The target is the DUF5667 domain-containing protein from a Dependentiae bacterium, and the binder is a designed helical miniprotein of 94 residues. Everything here is computed: the structures and the verdicts on binding are a prediction model's view of the interface, and no lab measurement stands behind them.

Target sequence: MIKKTLIACMMVVPATVYAADWLDDVAALYSGTSFDESKALAIVEGYRKKDESEIKELEKKAALDQSTGFWETIREGTFKTQLAALNAEVSFYKKVERSLKNFSENKKDKEKFMIGLKTLNGYKKDLEEIRADYRADSGNVAKVKNGTAIAAKEAQIVAYKTYLKGLFLLPEQDTSEVQ

Starting binder sequence: GYTDEDIEAIRRVFSEVKELFRRELDPEERKREVFEILAKYLDPDSELGREIRRMFREELDELFRRLREGEPAKLFAILAGYEEYSIEYLEKNR

Co-folded model of the target and the binder:
């Protein structure tokens, strides 16, 4: 329960604030004619290694921390929560890396992901167009309409990124590579 | 021990801090506003007020780093954890 709640909190909270992450970096590689699996793999590996480095740093802090009062007790608890979230992210990145390595053997999965990246990039282009309209508008009513449209498009992008990340959790992707 | 009023004050502090991190503010303005929120709900001379101020004094640069580096989900998860464990601590020490 707690582990699932932490993962859900990490996955749900992004719906309130749109920010670029590993999937946006991978989507930026997509040219519309080809998908560079090696560069995508390097990007995801970089995110995983960053999390692994943060885990080591937090483990050092947790080993030095002594719970002797209010803040120390809260800090110790949050170290455990952060470590659990980071380990879950590392596990997820390993699944993504495994799937990317297997795209040559799983062309259907590769094609589905590439269609997803094309769709995501389309939504991001739509968002930039709405932002440009917002910046150009001087009327109060137009500003409200475009501001609402920005928020709606950002929510759509967050939801779609969640869907795309979910593709790497499908059972068939987990069975594709032994070596 | 701690009271229902202490717990409510913590809930209001974290509610307002989370909203502050959702707004577009420069870091120095956001830092000042965090401490204004703390003073609004917690007596700075109380033990709870001093401890919460120390918490934010020690951790605020890390929260700003997460926001600057495009990691808002991690930032809000940390804030949620601080709130949850703070309330748990107060409940245990009524």
């Amino acid at each position: 329960m707690i582990k699932k709640t932490l993962i859900a909190c990490m996955m749900v909270v992004p719906a309130t604030v749109y920010a670029a992450d590993w999937l946006d970096d991978v989507a930026a590689l997509y040219s519309g004619t080809s998908f560079d699996e090696s560069k995508a793999l390097a990007i995801v590996e970089g995110y995983r290694k960053k999390d692994e480095s943060e885990i080591k740093e937090l483990e050092k802090k947790a080993a030095l921390d002594q719970s002797t009062g209010f803040w120390e007790t809260i800090r110790e608890g949050t170290f455990k929560t952060q470590l659990a979230a980071l380990n879950a992210e590392v596990s997820f990145y390993k699944k993504v890396e495994r799937s990317l390595k297997n795209f040559s053997e799983n062309k259907k999965d590769k094609e589905k992901f590439m269609i997803g990246l094309k769709t995501l990039n389309g939504y991001k282009k739509d968002l930039e167009e709405i932002r440009a309209d917002y910046r150009a508008d001087s009327g109060n009513v137009a500003k409200v309409k475009n501001g609402t449209a920005i928020a709606a498009k950002e929510a759509q992008i967050v939801a779609y990124k969640t869907y795309l990340k979910g593709l790497f959790l499908l059972p068939e992707q987990d069975t594709s590579e032994v070596q | 021990g701690y009271t229902d009023e202490d717990i409510e004050a913590i809930r209001r502090v974290f509610s307002e801090v989370k909203e502050l991190f959702r707004r577009e503010l420069d870091p120095e303005e956001r830092k000042r506003e965090v401490f204004e929120i703390l003073a609004k709900y917690l007596d700075p001379d109380s033990e709870l007020g001093r401890e919460i101020r120390r918490m934010f004094r020690e951790e605020l640069d890390e929260l700003f780093r997460r926001l600057r580096e495009g990691e808002p989900a991690k930032l809000f998860a940390i804030l949620a954890g601080y709130e949850e464990y703070s309330i748990e601590y107060l409940e245990k020490n009524r």

The starting design lays two of its helices, the third and fourth, against the target. Helix 3 of the binder sets L48, E51, I52 and M55 against the target's F70, while R54, M55 and E59 lie against the target's W71. Charge pairs flank this patch: binder R54 with target E72, binder E58 with target R75, and binder R66 with target E54. In the loop before helix 4, binder E71 pairs with target K50. Along helix 4, binder Y82, Y85 and Y89 line up over a target helix that offers W71, I74, G77 and T78, and binder P72 touches the target's V17. This design is the first parent; each variant is compared with the parent of the moment.

The first variant is Y89N, in helix 4 of the binder. In the parent, Y89 lays its ring against the target's G69, F70, T73 and I74. Here's the takeaway for Y89N: binding is predicted to deteriorate sharply. The model no longer places N89 with any confidence, so there are no new contacts to read. A likely reason is that asparagine, small and polar, cannot replace an aromatic ring beside F70 and I74. The parent stays as it was.

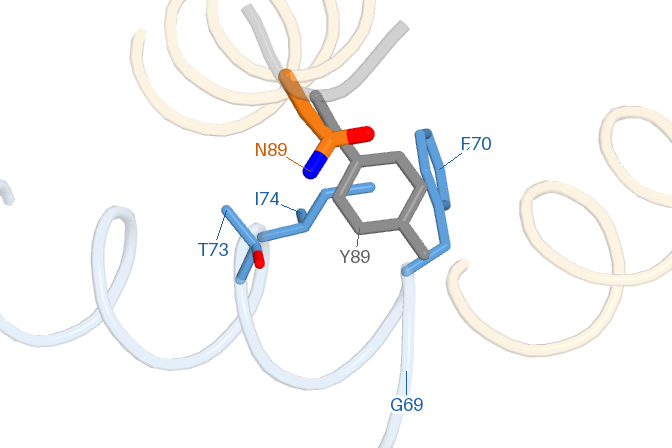
Y89N in close-up, with the old binder side chain in gray, the new one in orange, and target residues G69, F70, T73 and I74 in blue. Dashes in these pictures mark polar contacts in a single prediction; the text counts only contacts that most of the models share.

The P72F variant changes the start of helix 4, where the binder's P72 rests on the target's V17. For the P72F variant, the predicted binding affinity holds steady. F72 still touches V17 and adds the target's A19, while the binder's Y89 loses its contact with the target's I74. The larger aromatic side chain probably gains a little surface here, and the loss at Y89 may offset it. With no predicted advantage, P72F is not carried forward.

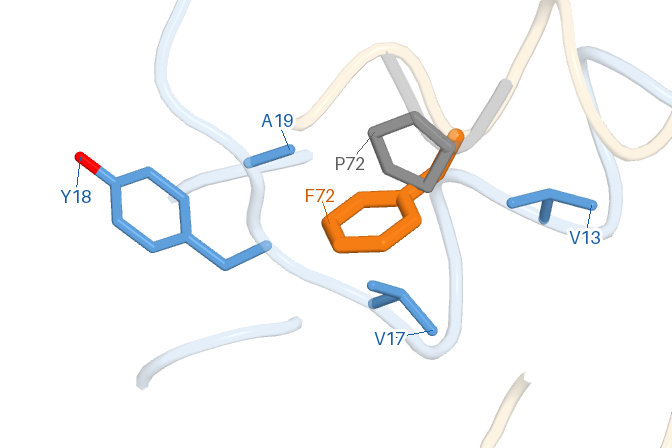
P72F in close-up, with target residues V13, V17, Y18 and A19.

Next is E59T, in helix 3. The parent's E59 lies against the target's W71, with no charge partner on the target. E59T may render the binder, relative to the parent, more potent at binding the target, according to the model. T59 keeps the contact with W71, even though binder residues M55 and S86 both lose their contacts with the target's F70. One plausible reading is that a small, uncharged side chain suits the face of W71 better than an unpaired negative charge. E59T is carried forward into the new parent.

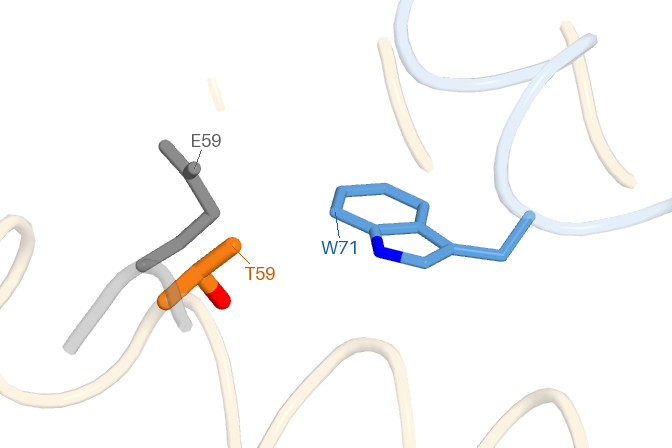
E59T in close-up, with target residue W71.

The Y82F variant removes one hydroxyl from helix 4. In the parent, the ring of Y82 packs against the target's W71, I74 and T78. Y82F is worth a look, because it is predicted to improve binding to the target. F82 keeps all three contacts, and the backbones of binder residues G81 and F82 now hydrogen-bond to the target's T78. Binder P72 also reaches the target's V13. There are costs: binder E58 loses its salt bridge with target R75, and binder Y85 loses its hydrogen bonds to the target's G77 backbone and T81. The tyrosine hydroxyl had no hydrogen bond to the target, so shedding it in a largely nonpolar spot may cost little. Y82F joins E59T in the parent.

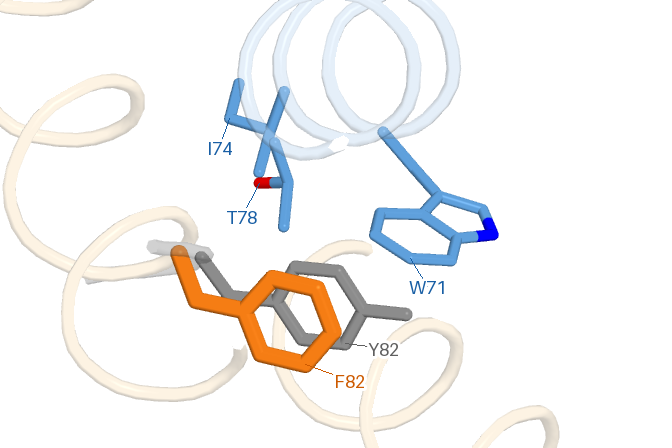
Y82F in close-up, with target residues W71, I74 and T78.

Two mutations arrive together in the R22S, E71G variant. The parent's R22, in helix 1, packs against the target's P14 and makes a backbone hydrogen bond to its T16; E71, in the loop before helix 4, forms a salt bridge with the target's K50. There is reason to expect that R22S with E71G makes binding to the target much weaker. S22 still touches P14 but the bond to T16 is gone, and G71 has no lasting contact with the target. Binder E58 regains its salt bridge with target R75, while binder K74 loses the one with target E54. The missing charge opposite K50 is a likely contributor, though this pair cannot show how much each mutation matters. The parent is kept.

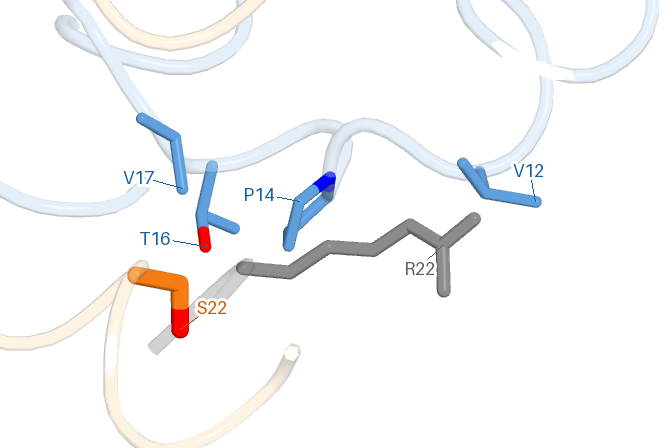
R22S in close-up, with target residues V12, P14, T16 and V17.

The R22P, I52E variant returns to helix 1 and adds a change in helix 3. R22 has the same contacts with target P14 and T16 as before, and the parent's I52 packs against the target's F70. Here's the takeaway for R22P with I52E: binding is predicted to deteriorate sharply. Neither new side chain is placed with confidence. A negative charge facing the aromatic F70 is one likely problem, but R22P comes along with it, so the blame stays shared. Neither mutation is kept.

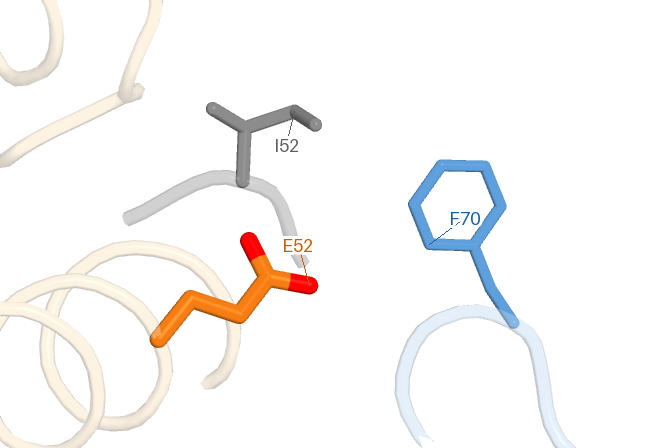
I52E in close-up, with the variant laid onto the earlier design's pose and target residue F70 shown.

S86V adds bulk in helix 4. The parent's S86 only grazes the target's F70 and I74. For the S86V variant, the predicted binding affinity declines steeply. V86 has no dependable placement, which leaves no new contacts to explain the result. Since valine is larger than serine, crowding is a reasonable guess, but no more than that. The parent keeps S86.

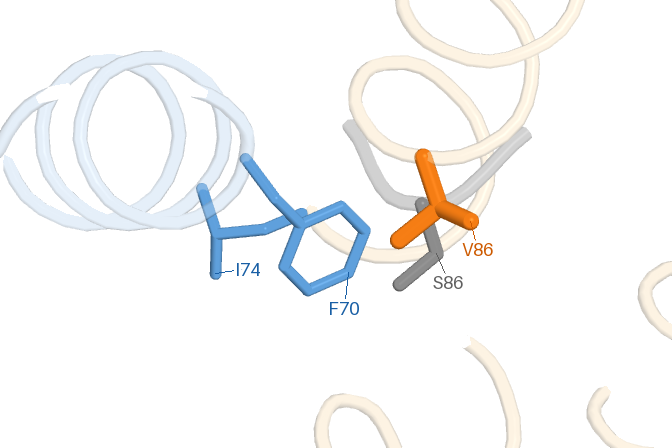
S86V in close-up, with target residues F70 and I74.

The next variant pairs F82L with Y85H, one helical turn apart or nearly so. In the parent, F82 packs against the target's W71, I74 and T78, with its backbone bonded to T78, and Y85 packs against the target's I74, G77 and T78. F82L with Y85H may render the binder, relative to the parent, more potent at binding the target, again by prediction. L82 keeps W71, T78 and the backbone hydrogen bond, but lets go of I74. H85 stays on I74 and G77, and its side chain hydrogen-bonds to the G77 backbone and to T81. Binder E58 also recovers its salt bridge with target R75. The polar ring of histidine probably helps by combining packing with hydrogen bonding, yet the gain belongs to the pair. Both mutations enter the parent, which now carries E59T, L82 and H85.

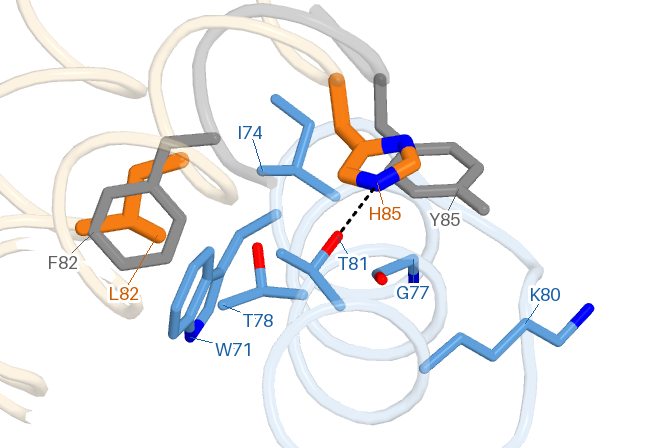
F82L and Y85H in close-up, with target residues W71, I74, G77, T78, K80 and T81.

L82G tests the same position with almost no side chain at all. The parent's L82 packs against the target's W71 and T78 and keeps its backbone hydrogen bond to T78. L82G is worth a look, because it is predicted to impair binding to the target severely. G82 makes only faint contact with the target's I74 and T78, and the backbone bond disappears. Three neighbors also let go: binder R22 from target P14, binder T59 from target W71, and binder P72 from target V17. Glycine offers no side chain to cover W71, which likely accounts for part of the loss. L82 stays.

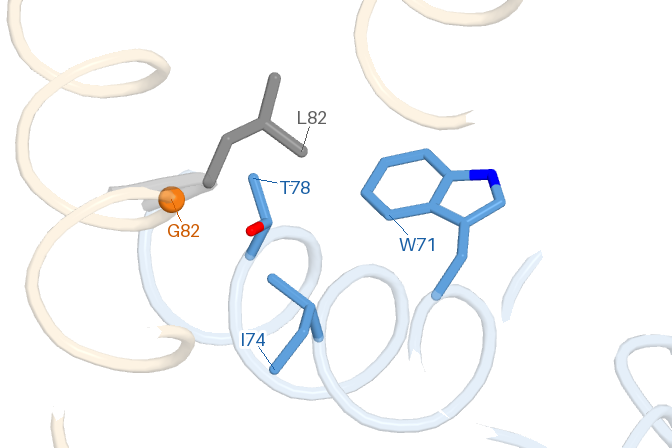
L82G in close-up, with target residues W71, I74 and T78.

In helix 3, E51M swaps a charged side chain for a nonpolar one. The parent's E51 packs against the target's F70. There is reason to expect that E51M makes binding to the target weaker. M51 holds the same contact with F70, so its own contact does not explain the result. The changes lie around it: binder L48 leaves target F70, binder M55 leaves target I74, and binder E58 loses its hydrogen bond to target W71. Perhaps the longer, nonpolar side chain disturbs its neighbors. E51 remains in the parent.

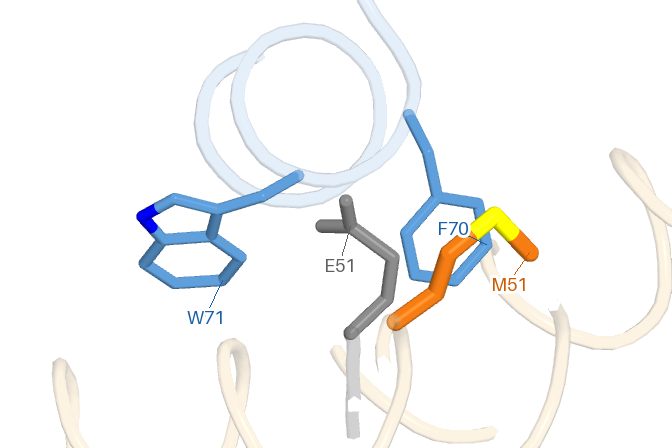
E51M in close-up, with target residues F70 and W71.

E71N tests the loop position by itself. The parent's E71 forms a salt bridge with the target's K50, although it also sits near the like charge of the target's E54. Here's the takeaway for E71N: binding is predicted to deteriorate sharply. N71 just brushes the target's E89. Binder K74 gains a salt bridge with that same E89, but binder R22 and F76 lose the target's P14, and binder G81 loses its backbone bond to target T78. Asparagine is neutral and cannot replace the ionic pairing with K50, a likely part of the cost. The parent keeps E71.

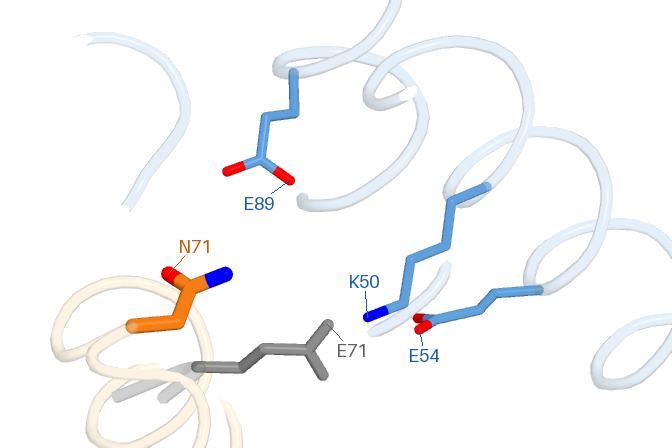
E71N in close-up, with target residues K50, E54 and E89.

The M55Y, E58Y variant puts two aromatic rings into helix 3. The parent's M55 packs against the target's W71 and I74. E58 packs against W71, hydrogen-bonds to it, and forms a salt bridge with the target's R75. For the M55Y, E58Y variant, the predicted binding affinity declines steeply. Neither tyrosine settles into a position the model trusts. Tyrosine lacks the negative charge that pairs with R75, which may matter, but the two mutations cannot be separated. Neither is carried forward.

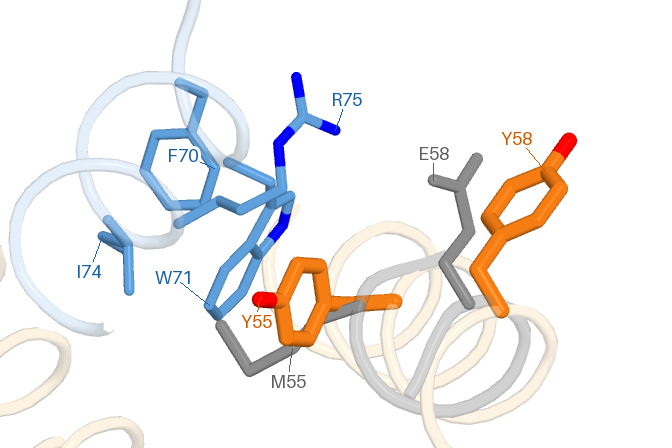
M55Y and E58Y in close-up, with target residues F70, W71, I74 and R75.

The R54Q, E58V variant changes both charged residues that frame W71. In the parent, R54 packs against the target's W71 and forms a salt bridge with its E72; E58 has the contacts with W71 and R75 just described. R54Q with E58V may render the binder, relative to the parent, far less potent at binding the target, as modelled. Q54 finds no stable contact, V58 keeps only its packing on W71, and binder T59 loses W71. Both salt bridges are gone, the likeliest common cause, though their separate weights remain unknown. The parent is unchanged.

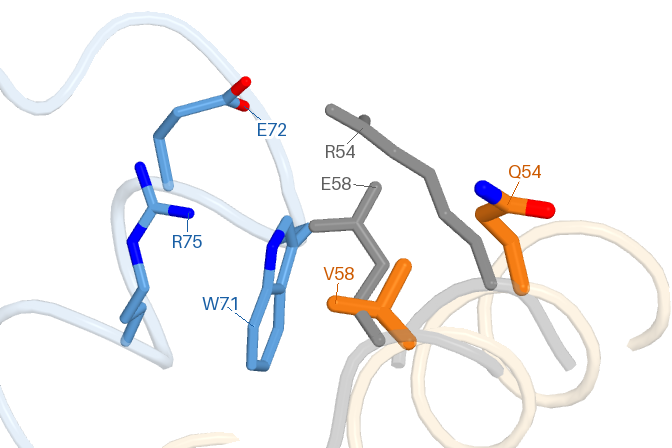
R54Q and E58V in close-up, with target residues W71, E72 and R75.

Y89K revisits the end of helix 4, where the current parent's Y89 packs against the target's F70 and T73. Y89K is worth a look, because it is predicted to impair binding to the target. The drop is plain, but less severe than the one for Y89N against its own, earlier parent. K89 packs against F70 and I74 and hydrogen-bonds to T73, while binder I52 loses its contact with target F70. The new hydrogen bond apparently does not make up for losing an aromatic ring. Y89 stays.

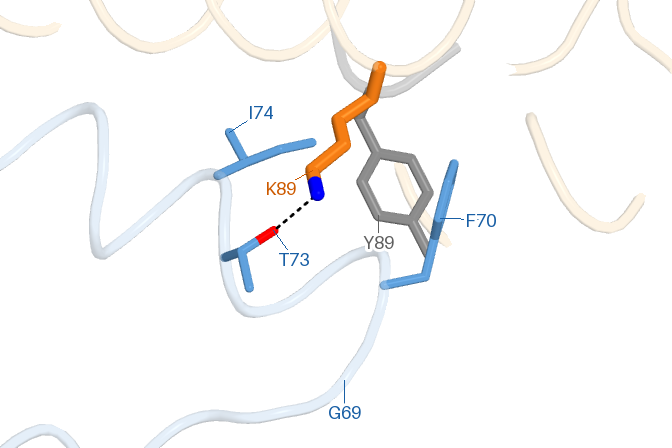
Y89K in close-up, with target residues G69, F70, T73 and I74.

The R54Y, E58Y variant again replaces both charged residues, this time with aromatic ones. The parent still pairs R54 with the target's E72 and E58 with the target's R75, and both residues touch the target's W71. There is reason to expect that R54Y with E58Y makes binding to the target much weaker. Neither ring is placed reliably. As with the glutamine and valine pair, both charges are lost together, which fits the result without dividing it between the two positions. The parent holds.

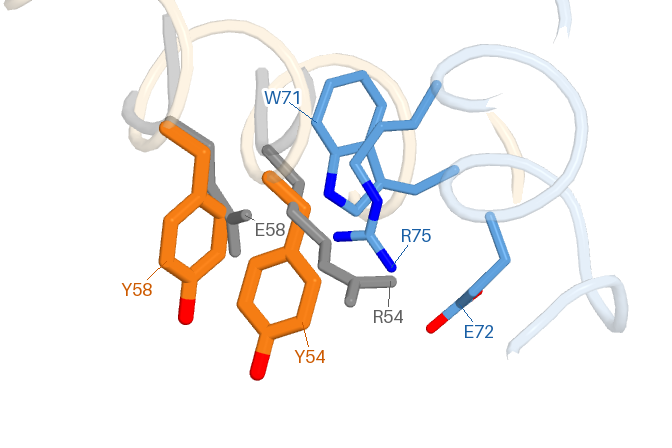
R54Y and E58Y in close-up, with target residues W71, E72 and R75.

The A77H, L82I variant works on helix 4. The parent's A77 lightly touches the target's T81 and A85, and L82 packs against the target's W71 and T78 with its backbone bonded to T78. Here's the takeaway for A77H with L82I: binding is predicted to deteriorate sharply. H77 packs against A85, but I82 keeps only T78, losing both W71 and the backbone bond. Binder R22, T59 and P72 lose target P14, W71 and V17, the same three losses seen with L82G. Poorer cover of W71 is a likely factor, though A77H may contribute too. Neither mutation is kept.

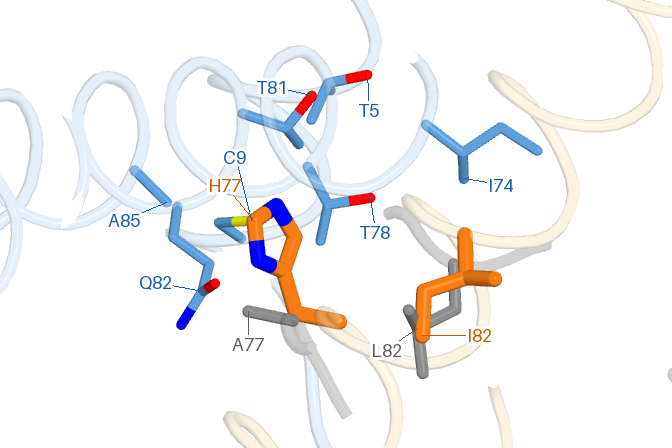
A77H and L82I in close-up, with target residues T5, C9, I74, T78, T81, Q82 and A85.

The best design overall is therefore the parent that carries E59T, Y82L (reached by way of F82) and Y85H. It is predicted to bind far better than the starting design.

Final binder sequence: GYTDEDIEAIRRVFSEVKELFRRELDPEERKREVFEILAKYLDPDSELGREIRRMFRETLDELFRRLREGEPAKLFAILAGLEEHSIEYLEKNR

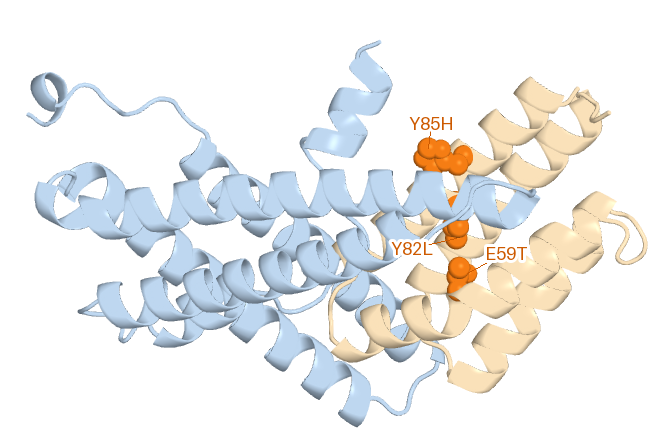
The whole final complex, with the target in pale blue, the binder in pale orange, and the side chains that differ from the start as orange spheres.

For this target, the predictions favor a binder that covers the F70, W71 and I74 patch and pairs the charges around it. Position 89 wants an aromatic ring: tyrosine is preferred to both asparagine and lysine. Position 82 wants a nonpolar side chain that reaches W71. Phenylalanine improves on tyrosine, leucine does well together with H85, and glycine fails; isoleucine also fares badly, but only alongside A77H. At position 85, a histidine that both packs and hydrogen-bonds to G77 and T81 looks favorable, with its credit shared with L82. At position 59, small, uncharged threonine is favored over glutamate beside W71.

Charge should be kept where it has a partner. E71 opposite K50 is the clearest case, since asparagine alone is costly there. R54 with E72 and E58 with R75 look worth preserving too, although they were never changed singly. Being nonpolar is not enough by itself: E51 is preferred to methionine even next to F70. Extra bulk at S86 is best avoided, and a charge at I52 looks risky, though it was tried only with R22P. Position 72 is more tolerant, with proline and phenylalanine predicted to be about equal.